The target is a nucleoside 2-deoxyribosyltransferase from Candidatus Paceibacterota: MKAFFTGSPRALKDYTAEHQQIYEAISRCGFTHLSDLVIKADPVAFYEKTNDEVFCHYKDTIECLKKADVLIAEISFHSLSMGYLVEKALGMNKPVIVLHQKNLTPFFFTGIENERLQIVAYDQSNVFEVVKNSLEYALTKQDVRFDFFVSSKISQFLDLVARVKKVPRSVYLRTLIERDMQTPEMKELIEANN

The starting design is an 89-residue minibinder: GARARLRELQRAFYELVAIFRALQSEAREIEREAEEERERGGGDSEEEEERRERLEEIREELEIVERAMFMILHELAKLEYQIDEEERQ

Computed backbone of the complex, before any changes:
């Protein structure tokens, strides 16, 4: 599982300890970091970037987001760039965890109705537990919508099975695929392409 | 002042976001139409070439808009940092 952890640029100077604690907590949960810039960032160097360096920085950020299984963002102090990143991640159907210190609620995000978005308070005493629980919940929101056409014969069969077994058509299909995934042949295929 | 410039940059950014989203929506629609035609076994090679060309144009336009958006995001970040530092002192 790959994590993209980042923080508000407004916090780079003052939140070094918080960023390090969250970074370590994510690693302890078994996630591989896509970037360590948030814990290595030099605020002076960040703001002195040339136009080409700025473009490359944000392109790299978007590439990390595309590769990520989850975005974790520390947003005790909101900025437009963090808002853009969160919205972009949700548009990619990525789970997003917004972490903020108690009493620094990022109200800009509380109005977003998206089941993939978590907004969670933390402090020094509970950061590991908060990160762990948030990541566990985020993994349950990785489901994707998949649409395809079926023949009328398949459609009629699915209708029949749904009536007889008293399960939704989608549940039946998911169960069939999940069973195939558990066969020795498919487990070997998955492991070889890991 | 600095706050007036901040609001001006924020407005410009959101205008670019709207353009970016419109281009993405057009690309998704073109891709959906292409997939539906492949599933039905149909497909005119001229129509496929036209869709490919438009998708290429959209990709180029998205890059231009995205570059502008990133430049504004960075200017906003610098301005926000300056305001925070001034208020901290």
């Amino acid at each position: 599982m790959k994590a993209f952890f980042t923080g508000s640029p407004r916090a780079l100077k003052d939140y070094t300890a918080e960023h390090q604690q969250i970074y370590e907590a994510i690693s302890r949960c078994g996630f591989t970091h896509l970037s360590d810039l948030v814990i290595k960032a030099d605020p002076v160097a960040f703001y002195e970037k040339t136009n080409d360096e700025v473009f490359c920085h944000y392109k790299d950020t978007i590439e990390c987001l595309k590769k990520a299984d989850v975005l974790i963002a520390e947003i005790s102090f909101h900025s437009l760039s963090m808002g853009y990143l969160v919205e972009k991640a949700l548009g990619m159907n990525k789970p997003v965890i917004v972490l903020h210190q108690k009493n620094l609620t990022p109200f800009f995000f509380t109005g977003i109705e998206n089941e993939r978005l978590q907004i969670v308070a933390y402090d020094q005493s509970n950061v590991f537990e908060v990160v762990k629980n948030s990541l566990e919940y985020a993994l349950t929101k990785q489901d994707v919508r998949f649409d395809f056409f079926v023949s009328s014969k398949i459609s009629q069969f699915l209708d029949l099975v749904a009536r007889v077994k008293k399960v939704p058509r989608s549940v039946y299909l998911r169960t069939l695929i999940e069973r195939d995934m558990q066969t020795p042949e498919m487990k070997e295929l998955i492991e070889a392409n890991n | 002042g600095a706050r007036a410039r901040l609001r001006e940059l924020q407005r410009a950014f959101y205008e670019l976001v709207a353009i970016f989203r419109a281009l993405q929506s057009e690309a998704r629609e073109i891709e959906r139409e292409a997939e539906e035609e492949r599933e039905r076994g149909g497909g005119d090679s001229e129509e496929e070439e036209e869709r490919r060309e438009r998708l290429e144009e959209i990709r180029e336009e998205l890059e231009i808009v995205e570059r502008a958006m990133f430049m504004i995001l960075h200017e906003l970040a610098k301005l926000e940092y300056q305001i925070d530092e001034e208020e901290r002192q």

The site is largely helical. The target offers aromatic and aliphatic side chains, including Phe46, Tyr47, Phe55, Tyr58, Leu80 and Tyr84, alongside polar Ser79 and Ser81 and charged Arg10, Asp52 and Lys59. The binder meets them mainly with its second helix, helped by its first.

Each round mutates the incumbent, the best binder so far. All structures and outcomes here come from computer prediction, not from an assay.

What's the likely effect of F20L+E63Q? The binder's Phe20, in the first helix, grazes target Lys88, while Glu63, in the second, has no regular partner.

Likely no real change in predicted binding, so the starting design stays. Neither Leu20 nor Gln63 settles against the target, which suggests that these positions contribute little.

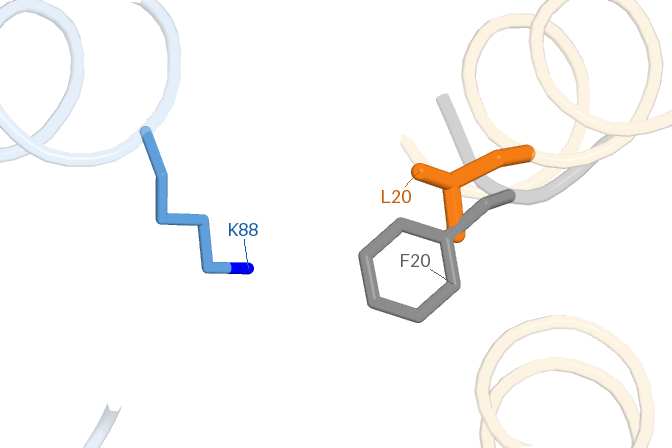
F20L beside target Lys88, with the old side chain in gray, the new in orange and the target in blue. In every panel, a dashed line is a polar contact in that particular model; the text follows the consensus of the predictions, so the two can differ.

What would you expect from E36R+L73G? The binder's Glu36 only brushes target Phe149, while Leu73 nestles among target Tyr58, Leu80, Ser81 and Tyr84.

Expect weaker binding, and the pair is dropped. Arg36 finds no partner, and Gly73 scarcely reaches target Ser81. Binder Glu66 gains contacts, but Phe13 and Phe70 lose their hold on target Tyr84 and Phe55, respectively. Glycine probably leaves a hydrophobic hollow empty and may loosen the helix, though its effect is not isolated.

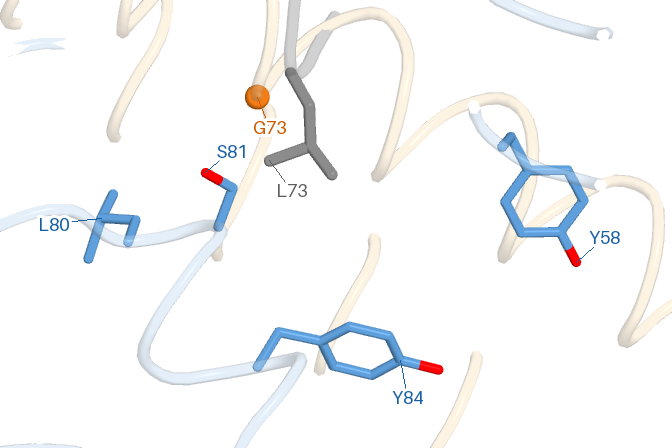
L73G among target Tyr58, Leu80, Ser81 and Tyr84.

Is R21Q+L73I an upgrade or a downgrade? The binder's Arg21 forms a salt bridge with target Glu87, and Leu73 occupies that same hollow.

Neither; the prediction is a sideways move, and it is not kept. Gln21 gives up the bridge. Ile73 retains target Tyr58, Ser81 and Tyr84 but misses Leu80, while binder His74 picks up target Tyr58. A hydrophobic side chain of leucine's size seems adequate, and the bridge looks dispensable.

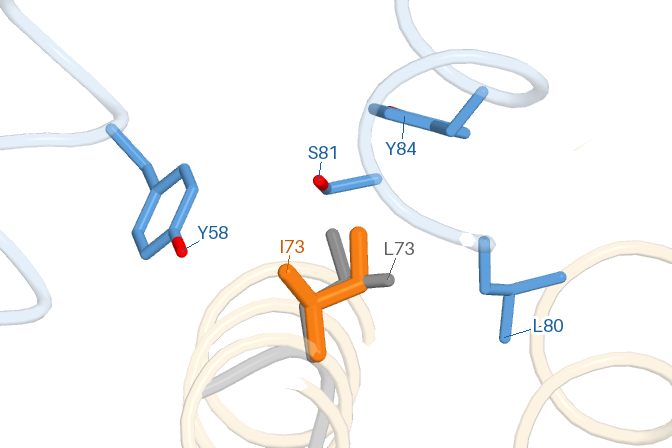
L73I with target Tyr58, Leu80, Ser81 and Tyr84.

What is E66D+F70W likely to do? In the binder's second helix, Glu66 pairs with target Lys59, and Phe70 lies against target Phe55, Tyr58 and Lys59.

Likely little to modelled binding, and the incumbent stands. Asp66 hydrogen-bonds to target Tyr58 and Tyr84 and pairs with Lys88. Trp70 hydrogen-bonds to the backbone of target Val54 and meets His57, Tyr58, Thr61 and Tyr84. These gains may simply offset the lost contacts, including binder Met69's with target Tyr84.

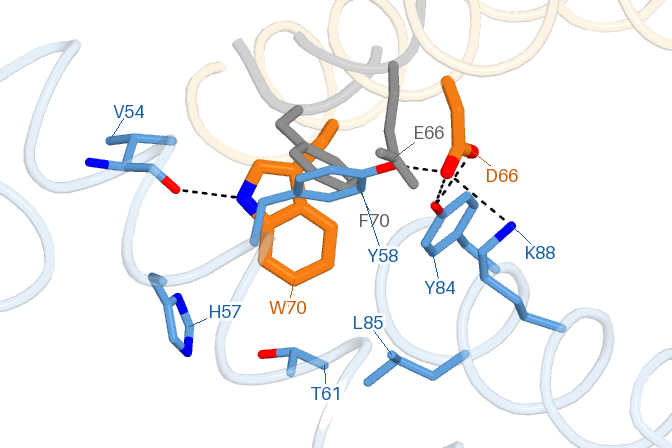
E66D+F70W near target Val54, His57, Tyr58, Thr61, Tyr84 and Lys88.

What would you expect if E35F+Y81K were applied? The binder's Glu35, in the first helix, makes no lasting contact, and Tyr81, late in the second, rests on target Tyr47.

Expect much stronger binding, and this becomes the incumbent. Lys81 still lies along target Tyr47, while Phe35 reaches target Phe149 and Val150. Binder Arg32 also meets target Phe149, and binder Glu39 and Glu80 hydrogen-bond to the backbones of target Ser152 and Leu80, respectively. Target Lys13 loses both a salt bridge with binder Glu85 and an awkward proximity to binder Arg88. Either the new hydrophobic patch or the adjustments around Lys81 could explain the gain.

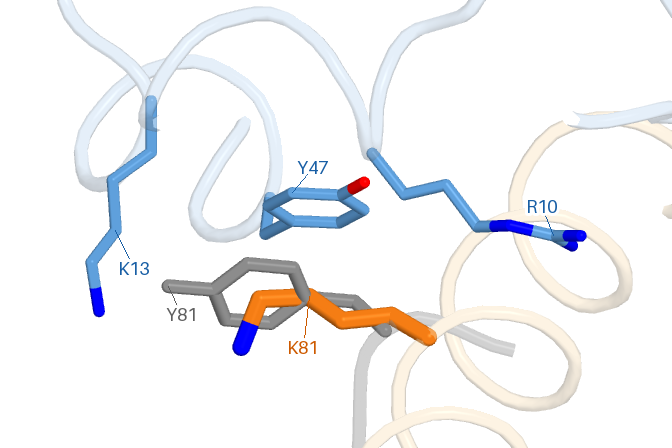
Y81K with target Arg10, Lys13 and Tyr47.

For binding, is E39D+H74N an upgrade or a downgrade? The binder's Glu39 touches target Ser151 and bonds to the Ser152 backbone, while His74 sits against target Phe46, Tyr47 and Val54.

A predicted downgrade, so it is set aside. Asp39 keeps only target Ser151, and Asn74 only target Val54. Both replacements are smaller, and the cost may lie in the missing hydrogen bond, the lost aromatic packing or both.

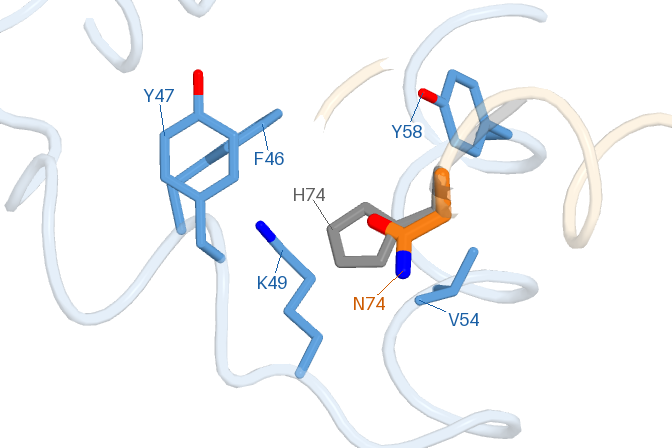
H74N near target Phe46, Tyr47 and Val54.

What's the likely effect of H74M+E80D? The binder's His74 meets target Phe46, Tyr47 and Val54, while Glu80 touches target Ser79 and bonds to the Leu80 backbone.

Likely a large loss in predicted binding, and the pair is discarded. The binder cannot be placed reliably, so no new contacts can be read. Methionine lacks histidine's flat, polar ring and aspartate has less reach than glutamate; either could matter.

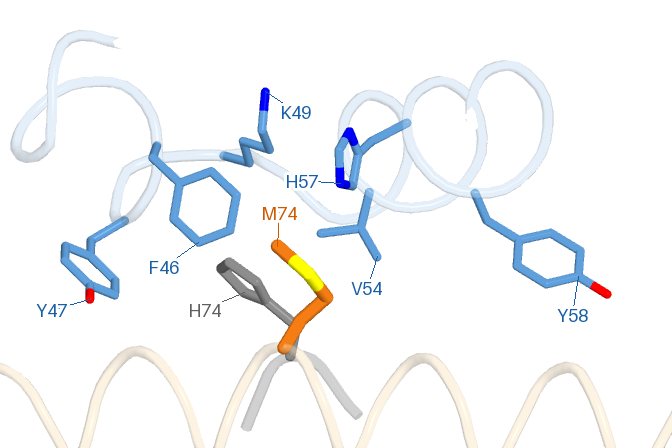
H74M with target Phe46, Tyr47, Val54 and Tyr58.

What would you expect of F35D+E66M? The binder's Phe35 covers target Phe149 and Val150, and in this incumbent Glu66 has no consistent partner.

Expect roughly unchanged binding, with the incumbent retained. Asp35 leaves the target, binder Arg32 loses its packing and Glu39 its hydrogen bond, and Met66 merely skims target Phe55 and Lys59. The patch around target Phe149 thus seems optional, which points indirectly to Y81K as the source of the earlier gain.

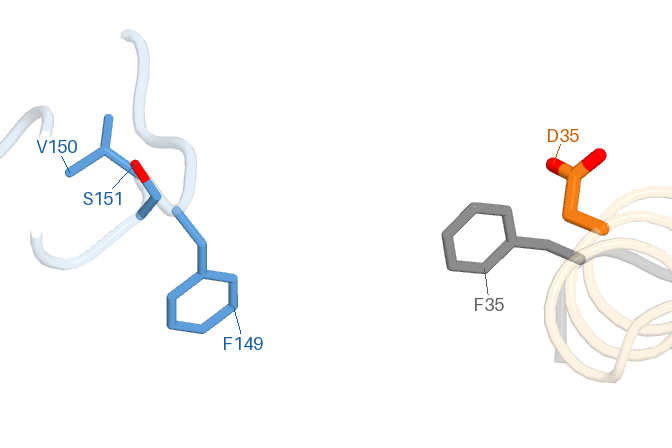
F35D beside target Phe149, Val150 and Ser151.

Is the F13M+L73F variant an upgrade or a downgrade? The binder's Phe13 and Leu73 both press on target Leu80 and Tyr84, and Leu73 also meets target Tyr58 and Ser81.

A steep predicted downgrade, and it is rejected. No trustworthy arrangement of the complex emerges. Phenylalanine may be too bulky for the hollow at position 73, although removing the ring at 13 could also hurt.

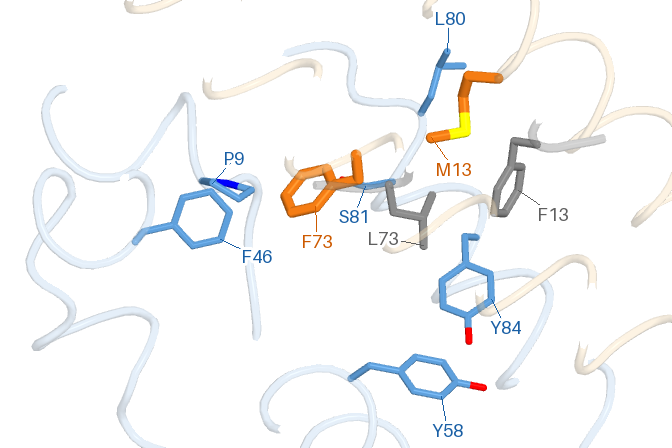
F13M+L73F among target Tyr58, Leu80, Ser81 and Tyr84.

What effect is M71Q+L73F likely to have? The binder's Met71 lies against target Asn51 and Val54, with Leu73 in its usual hollow.

Likely a large drop in computed binding, leaving the incumbent in place. Again the binder's placement is uncertain. L73F is common to both losses, which strengthens the case for crowding, but it is never tried alone.

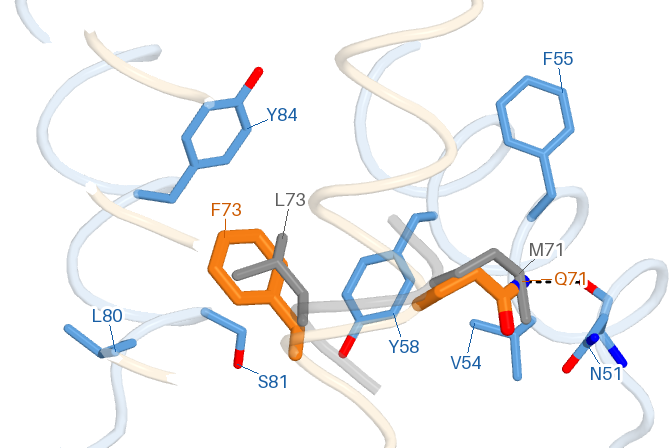
M71Q+L73F with target Asn51, Val54, Tyr58 and Tyr84.

What should you expect from L73T+K78Y? The binder's Leu73 contacts target Tyr58, Leu80, Ser81 and Tyr84, and Lys78 leans on target Tyr47.

Expect far weaker binding; neither mutation is kept. Without a dependable structure, the reason is a guess. Threonine branches like the tolerated isoleucine but is smaller and polar, so it may suit the hollow poorly. A bulky Tyr78 could add to the trouble.

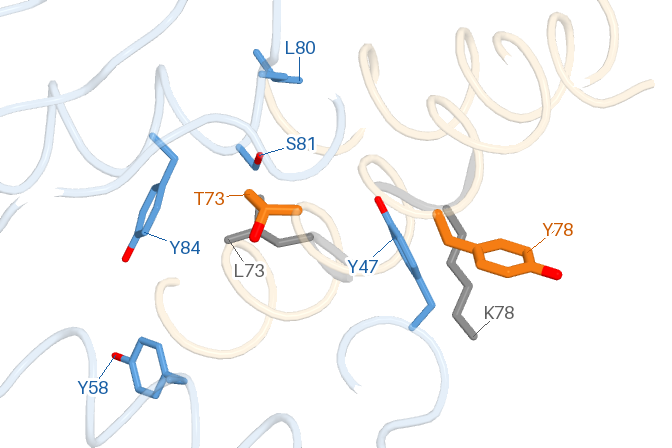
L73T+K78Y with target Tyr47, Tyr58, Leu80, Ser81 and Tyr84.

Would R32V+A77E be an upgrade or a downgrade? The binder's Arg32 rests on target Phe149, while Ala77, a helical turn beyond Leu73, just reaches target Pro9, Phe46 and Tyr47.

A predicted upgrade, and the new incumbent. Glu77 fits against target Pro9, Phe46 and Ser81 and hydrogen-bonds to Ser79 and Ser81. Binder Glu80 and Lys81 now touch target Arg10. Val32 has no partner, and binder Phe35 loses its packing and Glu39 its hydrogen bond. Glutamate plausibly fills space that alanine leaves open while satisfying the serines, though R32V may share the credit.

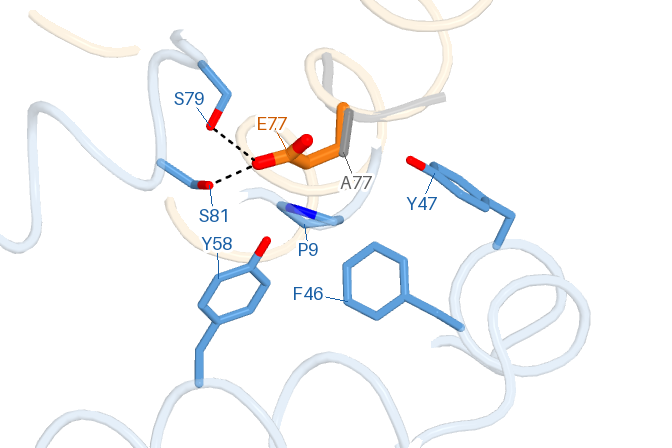
A77E among target Pro9, Phe46, Tyr47, Ser79 and Ser81.

What's the likely effect of L76A+E80N? The binder's Leu76 touches target Leu80, while its Glu80 contacts target Arg10 and Ser79 and bonds to the target's Leu80 backbone.

Likely a gain in predicted binding, and both are carried forward. Ala76 still meets target Leu80, and Asn80 keeps only target Arg10. Binder Arg88 forms a salt bridge with target Asp14, while Lys81 leaves target Arg10. The contacts do not clearly explain the gain; perhaps smaller side chains let the helix settle better.

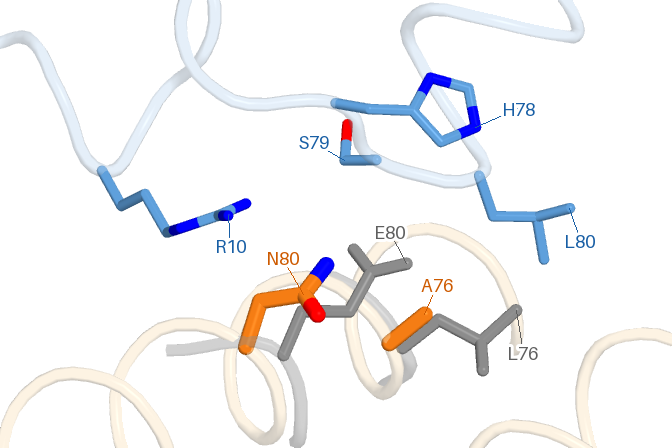
L76A+E80N near target Arg10, His78, Ser79 and Leu80.

What would you expect with Q24K+A27N? Both Gln24 and Ala27 lie in the binder's first helix, without sustained target contact.

Expect about the same binding, so the incumbent holds. Neither Lys24 nor Asn27 engages the target, which probably explains the indifference.

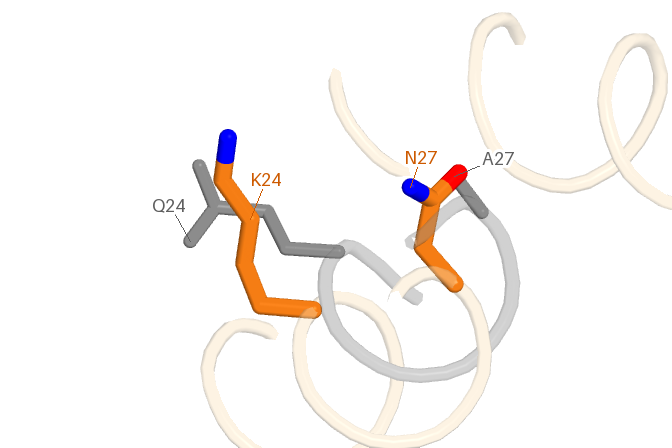
Q24K+A27N, with no target residue near enough to draw.

Is E63R+M71K a step up or down? The binder's Glu63 brushes target Phe55, and Met71 sits against target Asn51 and Val54.

Neither; it is a sideways move in modelled binding and is not adopted. Arg63 still only grazes target Phe55, Lys71 keeps target Asn51 alone, and binder Arg88 loses its bridge to target Asp14. These positions may be exposed enough to accept positive charge.

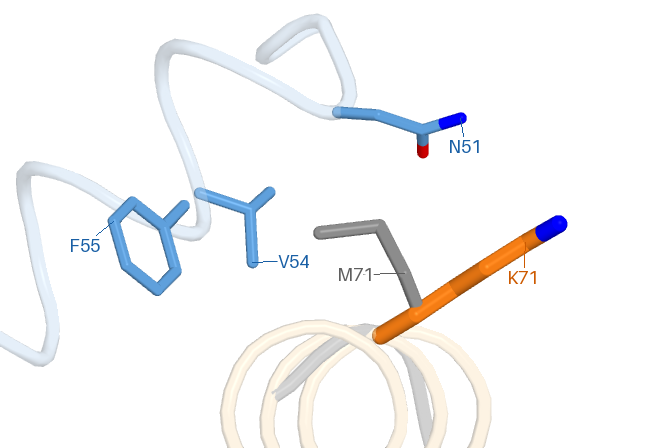
M71K beside target Asn51, Val54 and Phe55.

What is L73R+H74M likely to do? The binder's Leu73 fills the hollow by target Tyr58 and Tyr84, and His74 adjoins target Phe46, Tyr47 and Val54.

Likely a severe loss in predicted binding, and the incumbent stays. The complex has no convincing placement. Burying a long, charged arginine is probably costly, but H74M also figures in an earlier large loss, so the blame cannot be divided.

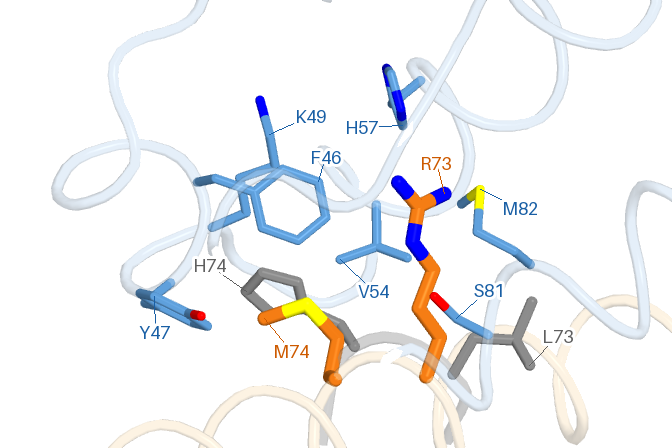
L73R+H74M with target Phe46, Tyr47, Val54 and Ser81.

The best design overall carries R32V+E35F+L76A+A77E+E80N+Y81K, has a confidently modelled interface and is predicted to bind far better than the start: GARARLRELQRAFYELVAIFRALQSEAREIEVEAFEERERGGGDSEEEEERRERLEEIREELEIVERAMFMILHEAEKLNKQIDEEERQ

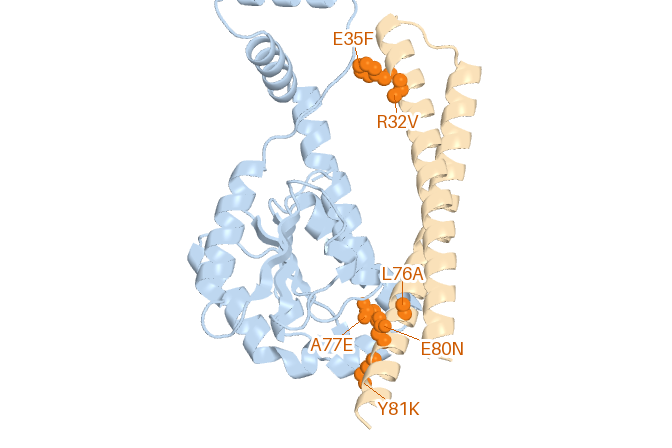
The final complex, with the target pale blue, the binder pale orange and the mutated side chains as orange spheres.

So what does this target want from a binder? The predictions favor a helix that lays Phe70, Leu73 and His74 across the target's aromatic surface, with binder Phe13 and Tyr14 covering target Leu80. Position 73 does best with a medium aliphatic side chain, leucine or isoleucine. Glycine, threonine, phenylalanine and arginine there all accompany predicted losses, as do both replacements of His74, so these look best avoided, though each comes paired with another mutation.

Farther along the binder, the predictions favor Glu77 facing target Ser79 and Ser81, the smaller Ala76 and Asn80 together, and Lys81 beside target Tyr47. Salt bridges from binder Arg67 and Asp84 to target Asp52 and Arg10 flank this core. Binder positions 63, 66 and 71 accept some variation, position 70 can take tryptophan alongside Asp66, and reaching target Phe149 appears unnecessary.